The target is a DUF4873 domain-containing protein from Aldersonia.

Target sequence: MTARTDPANPGTPAPGYAGPAAVVIDGAEYPVTVELRGTVQPIDGIFRWYGRVAPCPELDAAIGGGNRPGRLRTPAGEADATIGDRDFWDRYRVTGRGRPPFETPFDRARSDPVPRATG

Starting binder: SFPLMTKKQFKKAYEKKAKRLRKAGTDSAKLTIIGMEMILAGKSKKEILRYLRKQSKGLSIIDRFDLLEEIEEIINVVEDN

Here is the predicted structure of the unmutated complex.
């Protein structure tokens, strides 16, 4: 596992989550392990998140080898997700946009006063 | 964290994975296939990543980084024998 910076903001730790989760497809829930990260894309200002779902044979049948809409749930939240095909190690790719299913530094940092420019 | 593999093991995995990627047909899938083929051809890590970094400029930033991360993970586990 390698530490990553936010690709849109180099030098800033990328928000993310690694741990237990659930994939929901067509109302069926699959307990999984994930590694997720995200960033705000500079061009449109939309937060995007992505990662991997560790290999899960029960999920193979539900996905069927193609992209499937679903939801990804972690202890911190739940979000719409696209569950993609498997990568080289049979981990499922997962992506989403908007508010991620995990807590970000922005959630905690937004409760603190924003530093003001003093000139 | 991934186990090492011989070049023969990689070629076998490549054949299976490339078939799936060709069916998907996305720009990201095509570049993944190219990256694996460069590994089979014995190109260096530096050459492969530089090439893919250039060729992936048209992908979203997430897809570009996802591609580069996966290819680097593969390069790091394939033995040169």

Every structure and outcome here comes from a model, and none has been checked by experiment.

Might the edit Ile62 to Arg make this design a weaker binder of the target? Yes, a weaker one, by prediction. In the binder's fourth helix, Ile62 rests against the target's Arg48 and Tyr50. Arginine leaves both and touches the target's Thr95 instead. A compact hydrophobic side chain probably suits this spot better than a long positive one, and the starting design remains the running best.

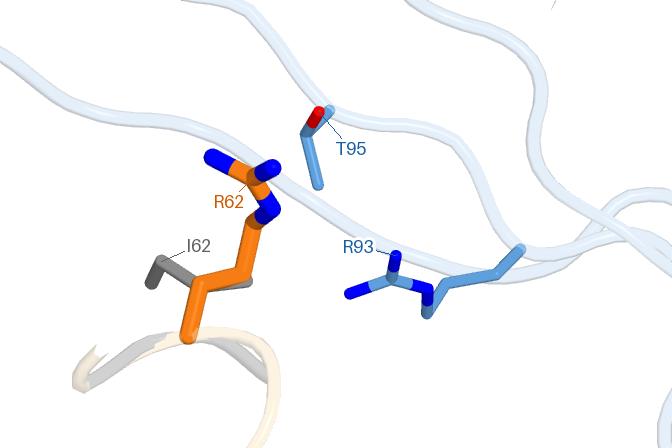
Ile62 to Arg near the target's Arg93 and Thr95, with the old binder laid onto the new pose, the old side chain gray, the new one orange and target residues blue. These views use one predicted model apiece and draw its polar contacts as dashes; only those that persist from model to model count as bonds in the text.

True or false: with Ser60 to Arg, the binder is no longer predicted to bind as well as the running best? True, and by a wide margin. Neither side chain at this loop position holds a steady contact with the target. Yet the pose shifts: the binder's Ile62 leaves the target's Arg48 and Tyr50, and the binder's Asp66 loses its salt bridge to the target's Arg52. Serine may help to set up the helix that follows it.

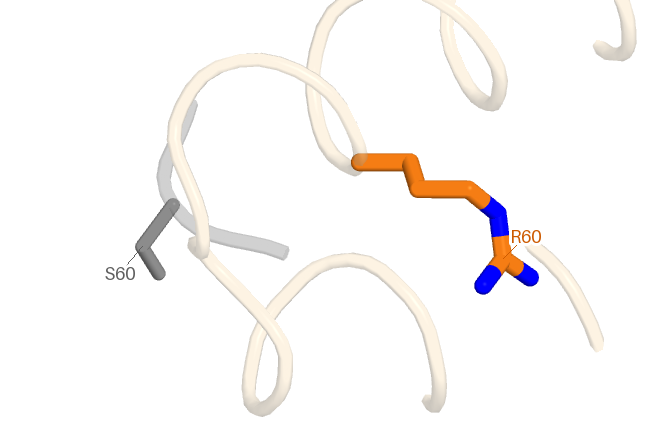
Ser60 to Arg, with the old binder laid onto the new pose and no target residue close enough to draw.

Will Phe10 to Asn let the binder engage the target more strongly? No, less strongly, the model predicts. Phe10, in the binder's first helix, packs against Phe88 on a target loop. Asparagine makes no lasting contact, and the binder's Met5 lets go of Phe88 too. A small polar side chain is likely a poor lining for the pocket around that ring.

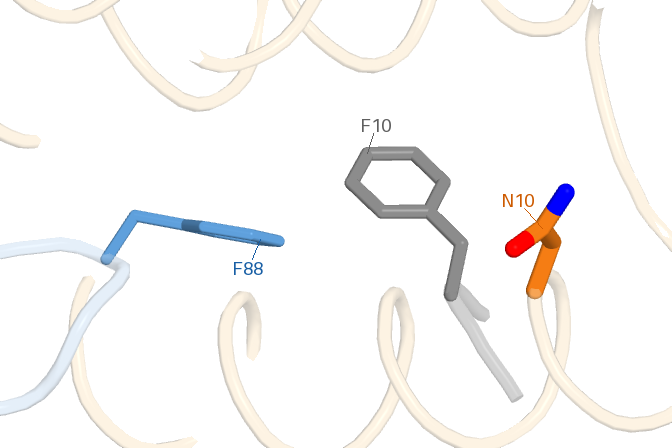
Phe10 to Asn, beside the target's Phe88.

What is your verdict on Glu70 to Asn: a help, a hindrance, or neither? Neither, really, for predicted binding. Glu70, in the binder's fourth helix, forms salt bridges with the target's Arg52 and Arg93 and a hydrogen bond to the backbone of its Phe88. Asparagine only grazes the surface. Glutamate also sits close to the target's Asp87, so relief from that repulsion may offset the lost bonds. With nothing gained, Glu70 stays.

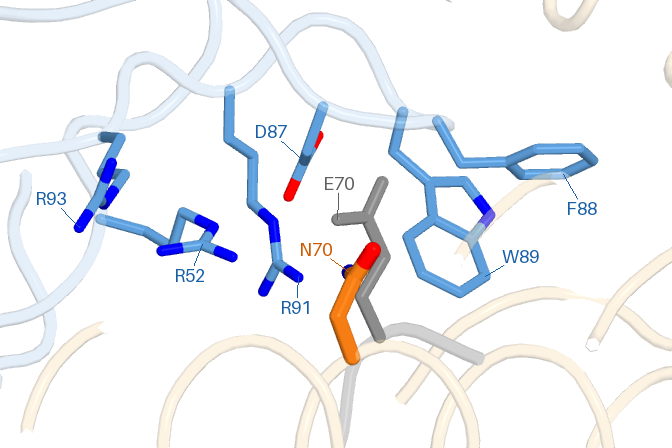
Glu70 to Asn, among the target's Arg52, Asp87, Phe88, Trp89, Arg91 and Arg93.

Would you say that Lys17 to Arg makes for a weaker binder? Not weaker in this prediction, just equivalent. From the binder's first helix, Lys17 packs on the target's Phe88, hydrogen bonds to its backbone and pairs with the target's Asp90. Arginine keeps the packing but bonds to the backbone of the target's Arg86, and both it and the binder's Arg20 end up without a salt bridge to Asp90. New contacts elsewhere, including the binder's Glu69 with the target's Arg52, may compensate. Lysine is retained.

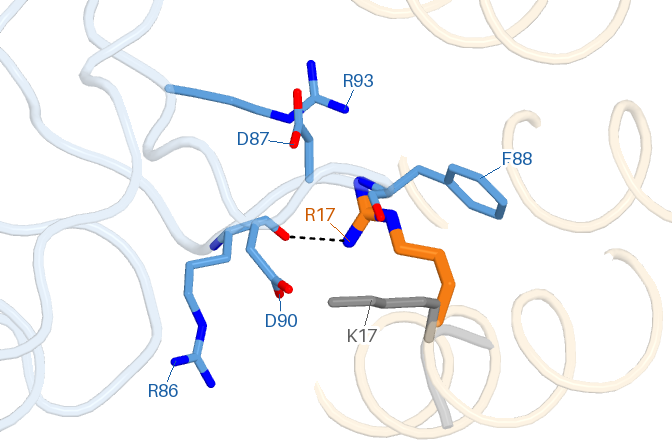
Lys17 to Arg, with the target's Arg86, Asp87, Phe88, Asp90 and Arg93.

True or false: Met5 to Leu leaves the binder short of the running best? False; it is predicted to bind about as well. Met5 lies in the binder's opening loop and touches the target's Phe88, as does leucine. Either hydrophobic side chain seems able to do the job, and methionine stays.

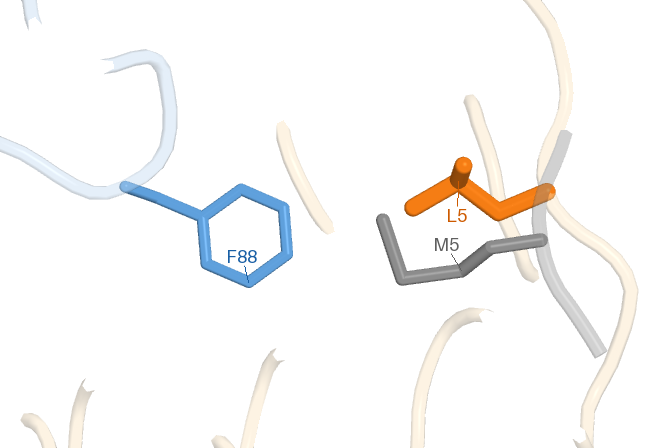
Met5 to Leu, next to the target's Phe88.

Will Ala24 to Lys give the binder a stronger hold on the target? Yes, stronger in the model. Ala24, in the binder's first helix, has no steady partner on the target. Lysine reaches the target's Asp85 and forms a salt bridge, which apparently outweighs coming near the positive charge of the target's Arg93. This variant becomes the running best.

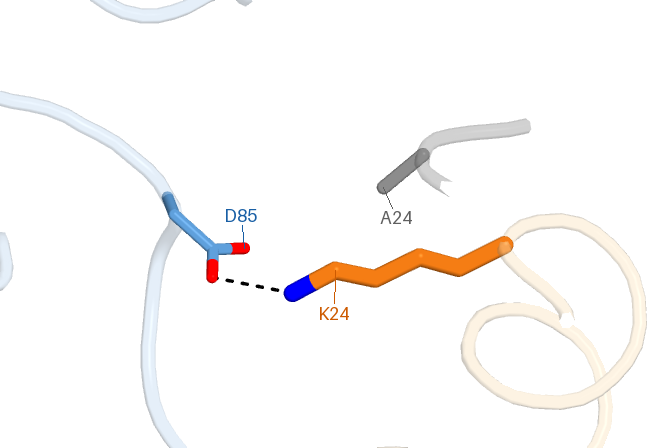
Ala24 to Lys, with the target's Asp85.

How would you judge Phe2 to His: help, hindrance, or neither? Neither, as far as computed binding goes. Phe2, in the binder's opening loop, lies against the target's Trp89 and Arg91. Histidine keeps only the contact with Trp89, which suggests that a smaller, more polar ring is enough here. The running best keeps Phe2.

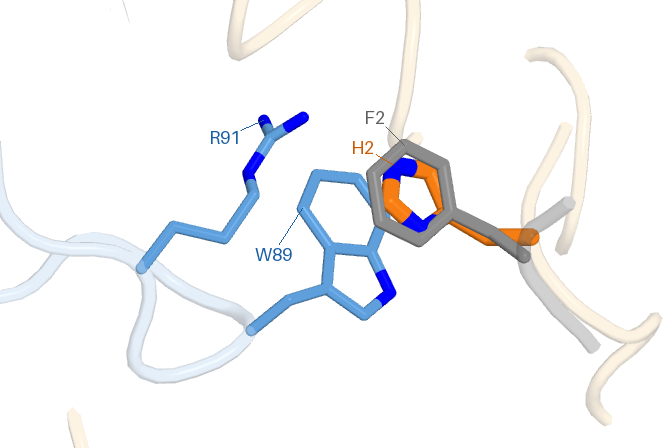
Phe2 to His, beside the target's Trp89 and Arg91.

Can you tell me whether Glu69 to Val weakens the binder? Yes, predicted binding is much weaker. Glu69, in the binder's fourth helix, makes a salt bridge with the target's Arg37 and a hydrogen bond with its Tyr50. Valine, short and nonpolar, can make neither and finds no other partner. The binder's neighbouring Glu70 also loses its bridge to the target's Arg52. This patch appears to call for a carboxylate with some reach.

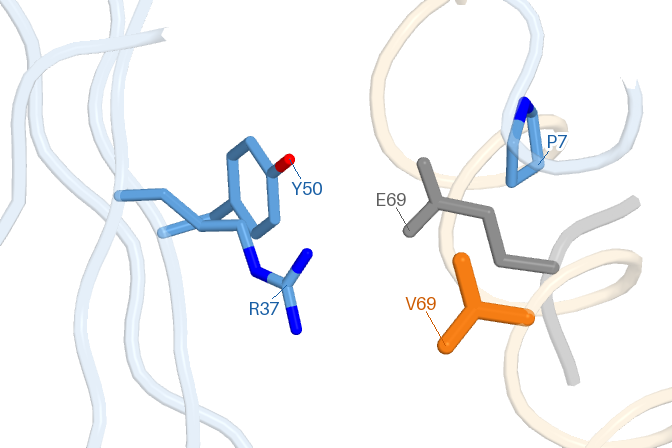
Glu69 to Val, with the target's Pro7, Arg37 and Tyr50.

True or false: after Phe65 to Ala, the binder no longer matches the running best? False; it is now predicted to bind better. In the binder's fourth helix, Phe65 packs against the target's Tyr50. Alanine, though far smaller, touches both Tyr50 and the target's Pro7. The binder's Ile61 also gains the target's Ala8 and Pro42, and the binder's Glu73 pairs with the target's Arg4. Removing the ring plausibly lets the helix settle closer. The running best now carries both Lys24 and Ala65.

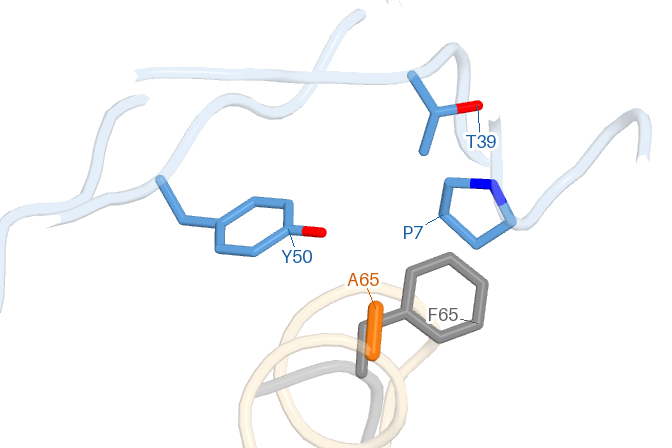
Phe65 to Ala, with the target's Pro7, Thr39 and Tyr50.

Will Ala65 to Val make the binder engage more strongly? No, the predicted hold is looser. Valine touches the same target residues, Pro7 and Tyr50, but the binder's Ile61 comes away from the target's Ala8 and Thr39, and the binder's Arg20 from the target's Asp90. Alanine has outdone both phenylalanine and valine, so space here seems tight. Ala65 stays.

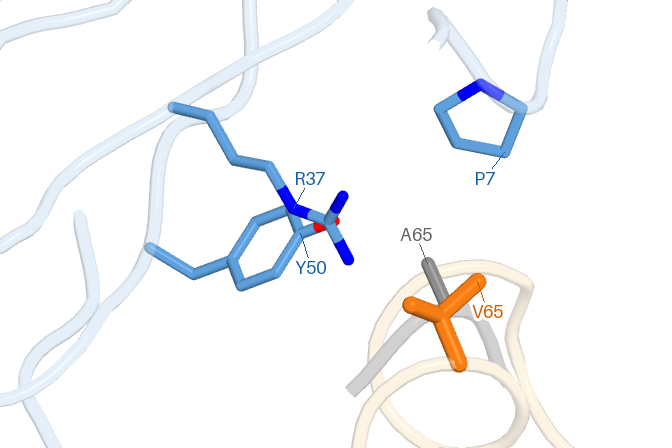
Ala65 to Val, with the target's Pro7, Arg37 and Tyr50.

Your verdict on Ile62 to Glu: does it help, hinder, or do neither? It is a large hindrance to predicted binding. Glutamate trades isoleucine's packing on the target's Arg48 for a salt bridge, still touches the target's Tyr50 and adds its Thr95. Further off, the binder's Ile61 leaves the target's Pro7, and the binder's Arg20 leaves the target's Asp90. Since both a positive and a negative replacement fare worse, hydrophobic packing probably matters more here than charge pairing, and Ile62 remains.

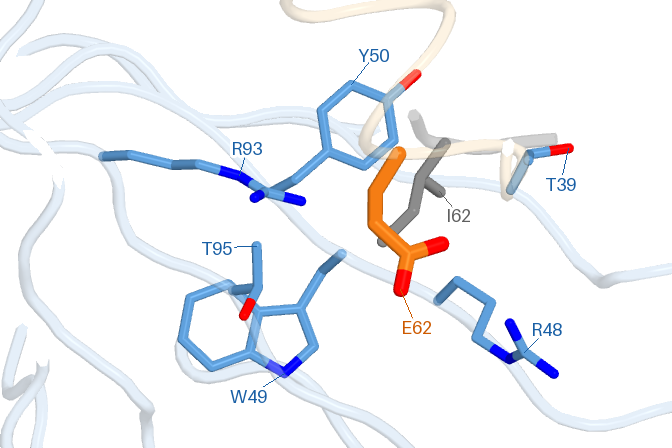
Ile62 to Glu, among the target's Thr39, Arg48, Trp49, Tyr50, Arg93 and Thr95.

Does Lys17 to Arg, made now alongside Lys24 and Ala65, give a weaker binder? Yes, the prediction is weaker. Arginine again swaps lysine's bonds to the target's Phe88 backbone and Asp90 for one to the Arg86 backbone, and the binder's Arg20 again loses Asp90. This time the binder's Asp66 and Glu69 also stop packing on the target's Tyr50, and new salt bridges elsewhere evidently do not make up for it. An edit that is neutral in one design can be costly in a close relative, so lysine stays.

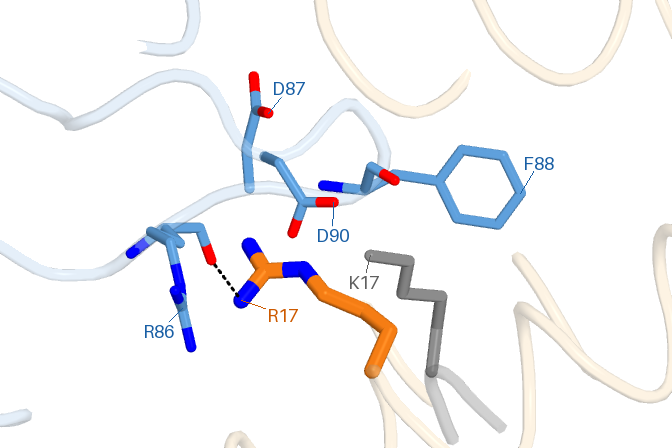
Lys17 to Arg, with the target's Arg86, Asp87, Phe88 and Asp90.

True or false: with Glu70 to Asp, the binder falls behind the running best? True, its predicted binding is far poorer. Aspartate keeps the salt bridges to the target's Arg52 and Arg93 and remains near its Asp87, but loses the hydrogen bond to the Phe88 backbone. That loss alone is an unlikely explanation, because asparagine gives up the same bond in an earlier design at no clear cost. Perhaps the shorter side chain holds its charge awkwardly beside Asp87, though the contacts do not settle this. Glu70 is kept.

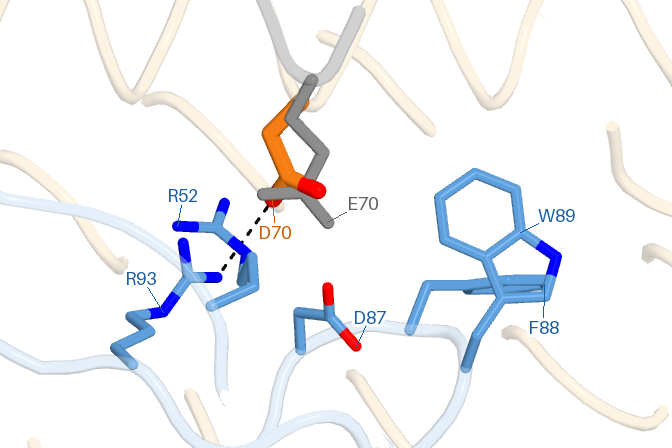
Glu70 to Asp, among the target's Arg52, Asp87, Phe88, Trp89 and Arg93.

Will Ile61 to Met strengthen the binder's grip? No, the model expects a weaker one. Ile61, early in the binder's fourth helix, nestles among the target's Pro7, Ala8, Thr39, Gln41 and Pro42. Methionine keeps only Thr39 and Gln41. It is hydrophobic too, but its slender, flexible chain seems to fill the site less well than branched isoleucine, which stays.

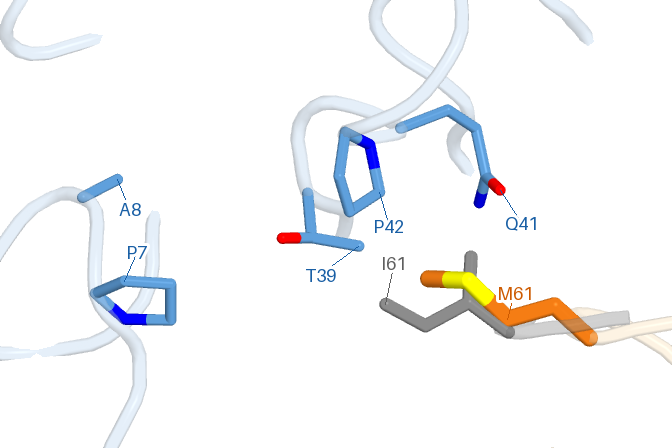
Ile61 to Met, among the target's Pro7, Ala8, Thr39, Gln41 and Pro42.

And what do you make of Ile61 to Phe: a help, a hindrance, or neither? A hindrance, by prediction. The ring touches the target's Pro7, Thr39 and Gln41 but misses the Ala8 and Pro42 that isoleucine reaches. The binder's Ala65 also parts from Pro7, and its Asp66 from the target's Tyr50. As with methionine, shape appears to count for more than hydrophobic bulk, and Ile61 is retained.

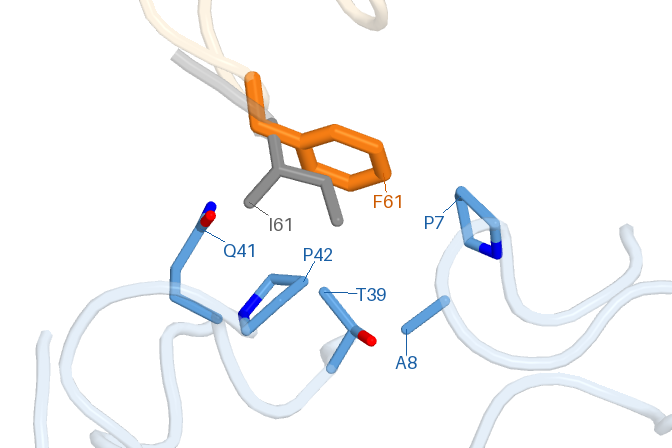
Ile61 to Phe, among the target's Pro7, Ala8, Thr39, Gln41 and Pro42.

The best design overall carries Ala24 to Lys and Phe65 to Ala. Its interface is modelled with confidence, and it is predicted to bind far better than the starting design.

Final binder: SFPLMTKKQFKKAYEKKAKRLRKKGTDSAKLTIIGMEMILAGKSKKEILRYLRKQSKGLSIIDRADLLEEIEEIINVVEDN

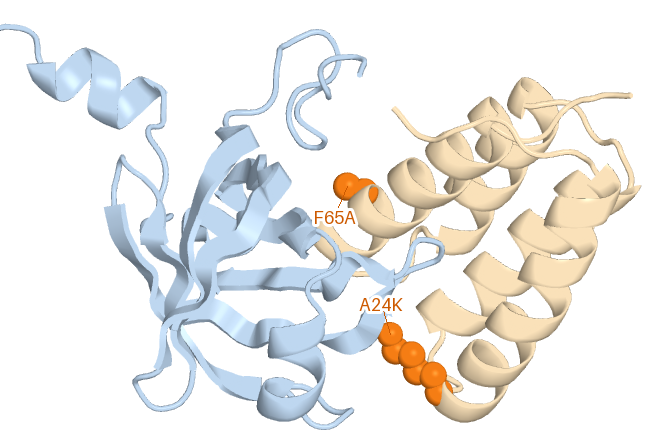
The whole final complex, with the target pale blue, the binder pale orange and the side chains that differ from the start as orange spheres.

So what does this target want from a binder? Around its Phe88 and Trp89, the predictions favor a hydrophobic pocket, formed by the binder's Phe2, Met5, Phe10, Ala13, Met36 and Ile74. Phe10 is worth keeping, while position 2 tolerates histidine and position 5 leucine. Facing the target's Asp90 and Asp85, they favor positive side chains: the binder's Lys17, Arg20 and Lys24.

Along the binder's fourth helix, the predictions favor isoleucine at 61 and 62 and a small alanine at 65, packed against the surface around the target's Pro7, Gln41 and Tyr50. The binder's Asp66, Glu69, Glu70 and Glu73 then meet the target's arginines, with Glu69 looking especially important and position 70 also accepting asparagine. The changes they disfavor are a small polar residue at binder position 10, arginine at 17 or 60, methionine or phenylalanine at 61, a charge at 62, extra bulk at 65, valine at 69 and aspartate at 70.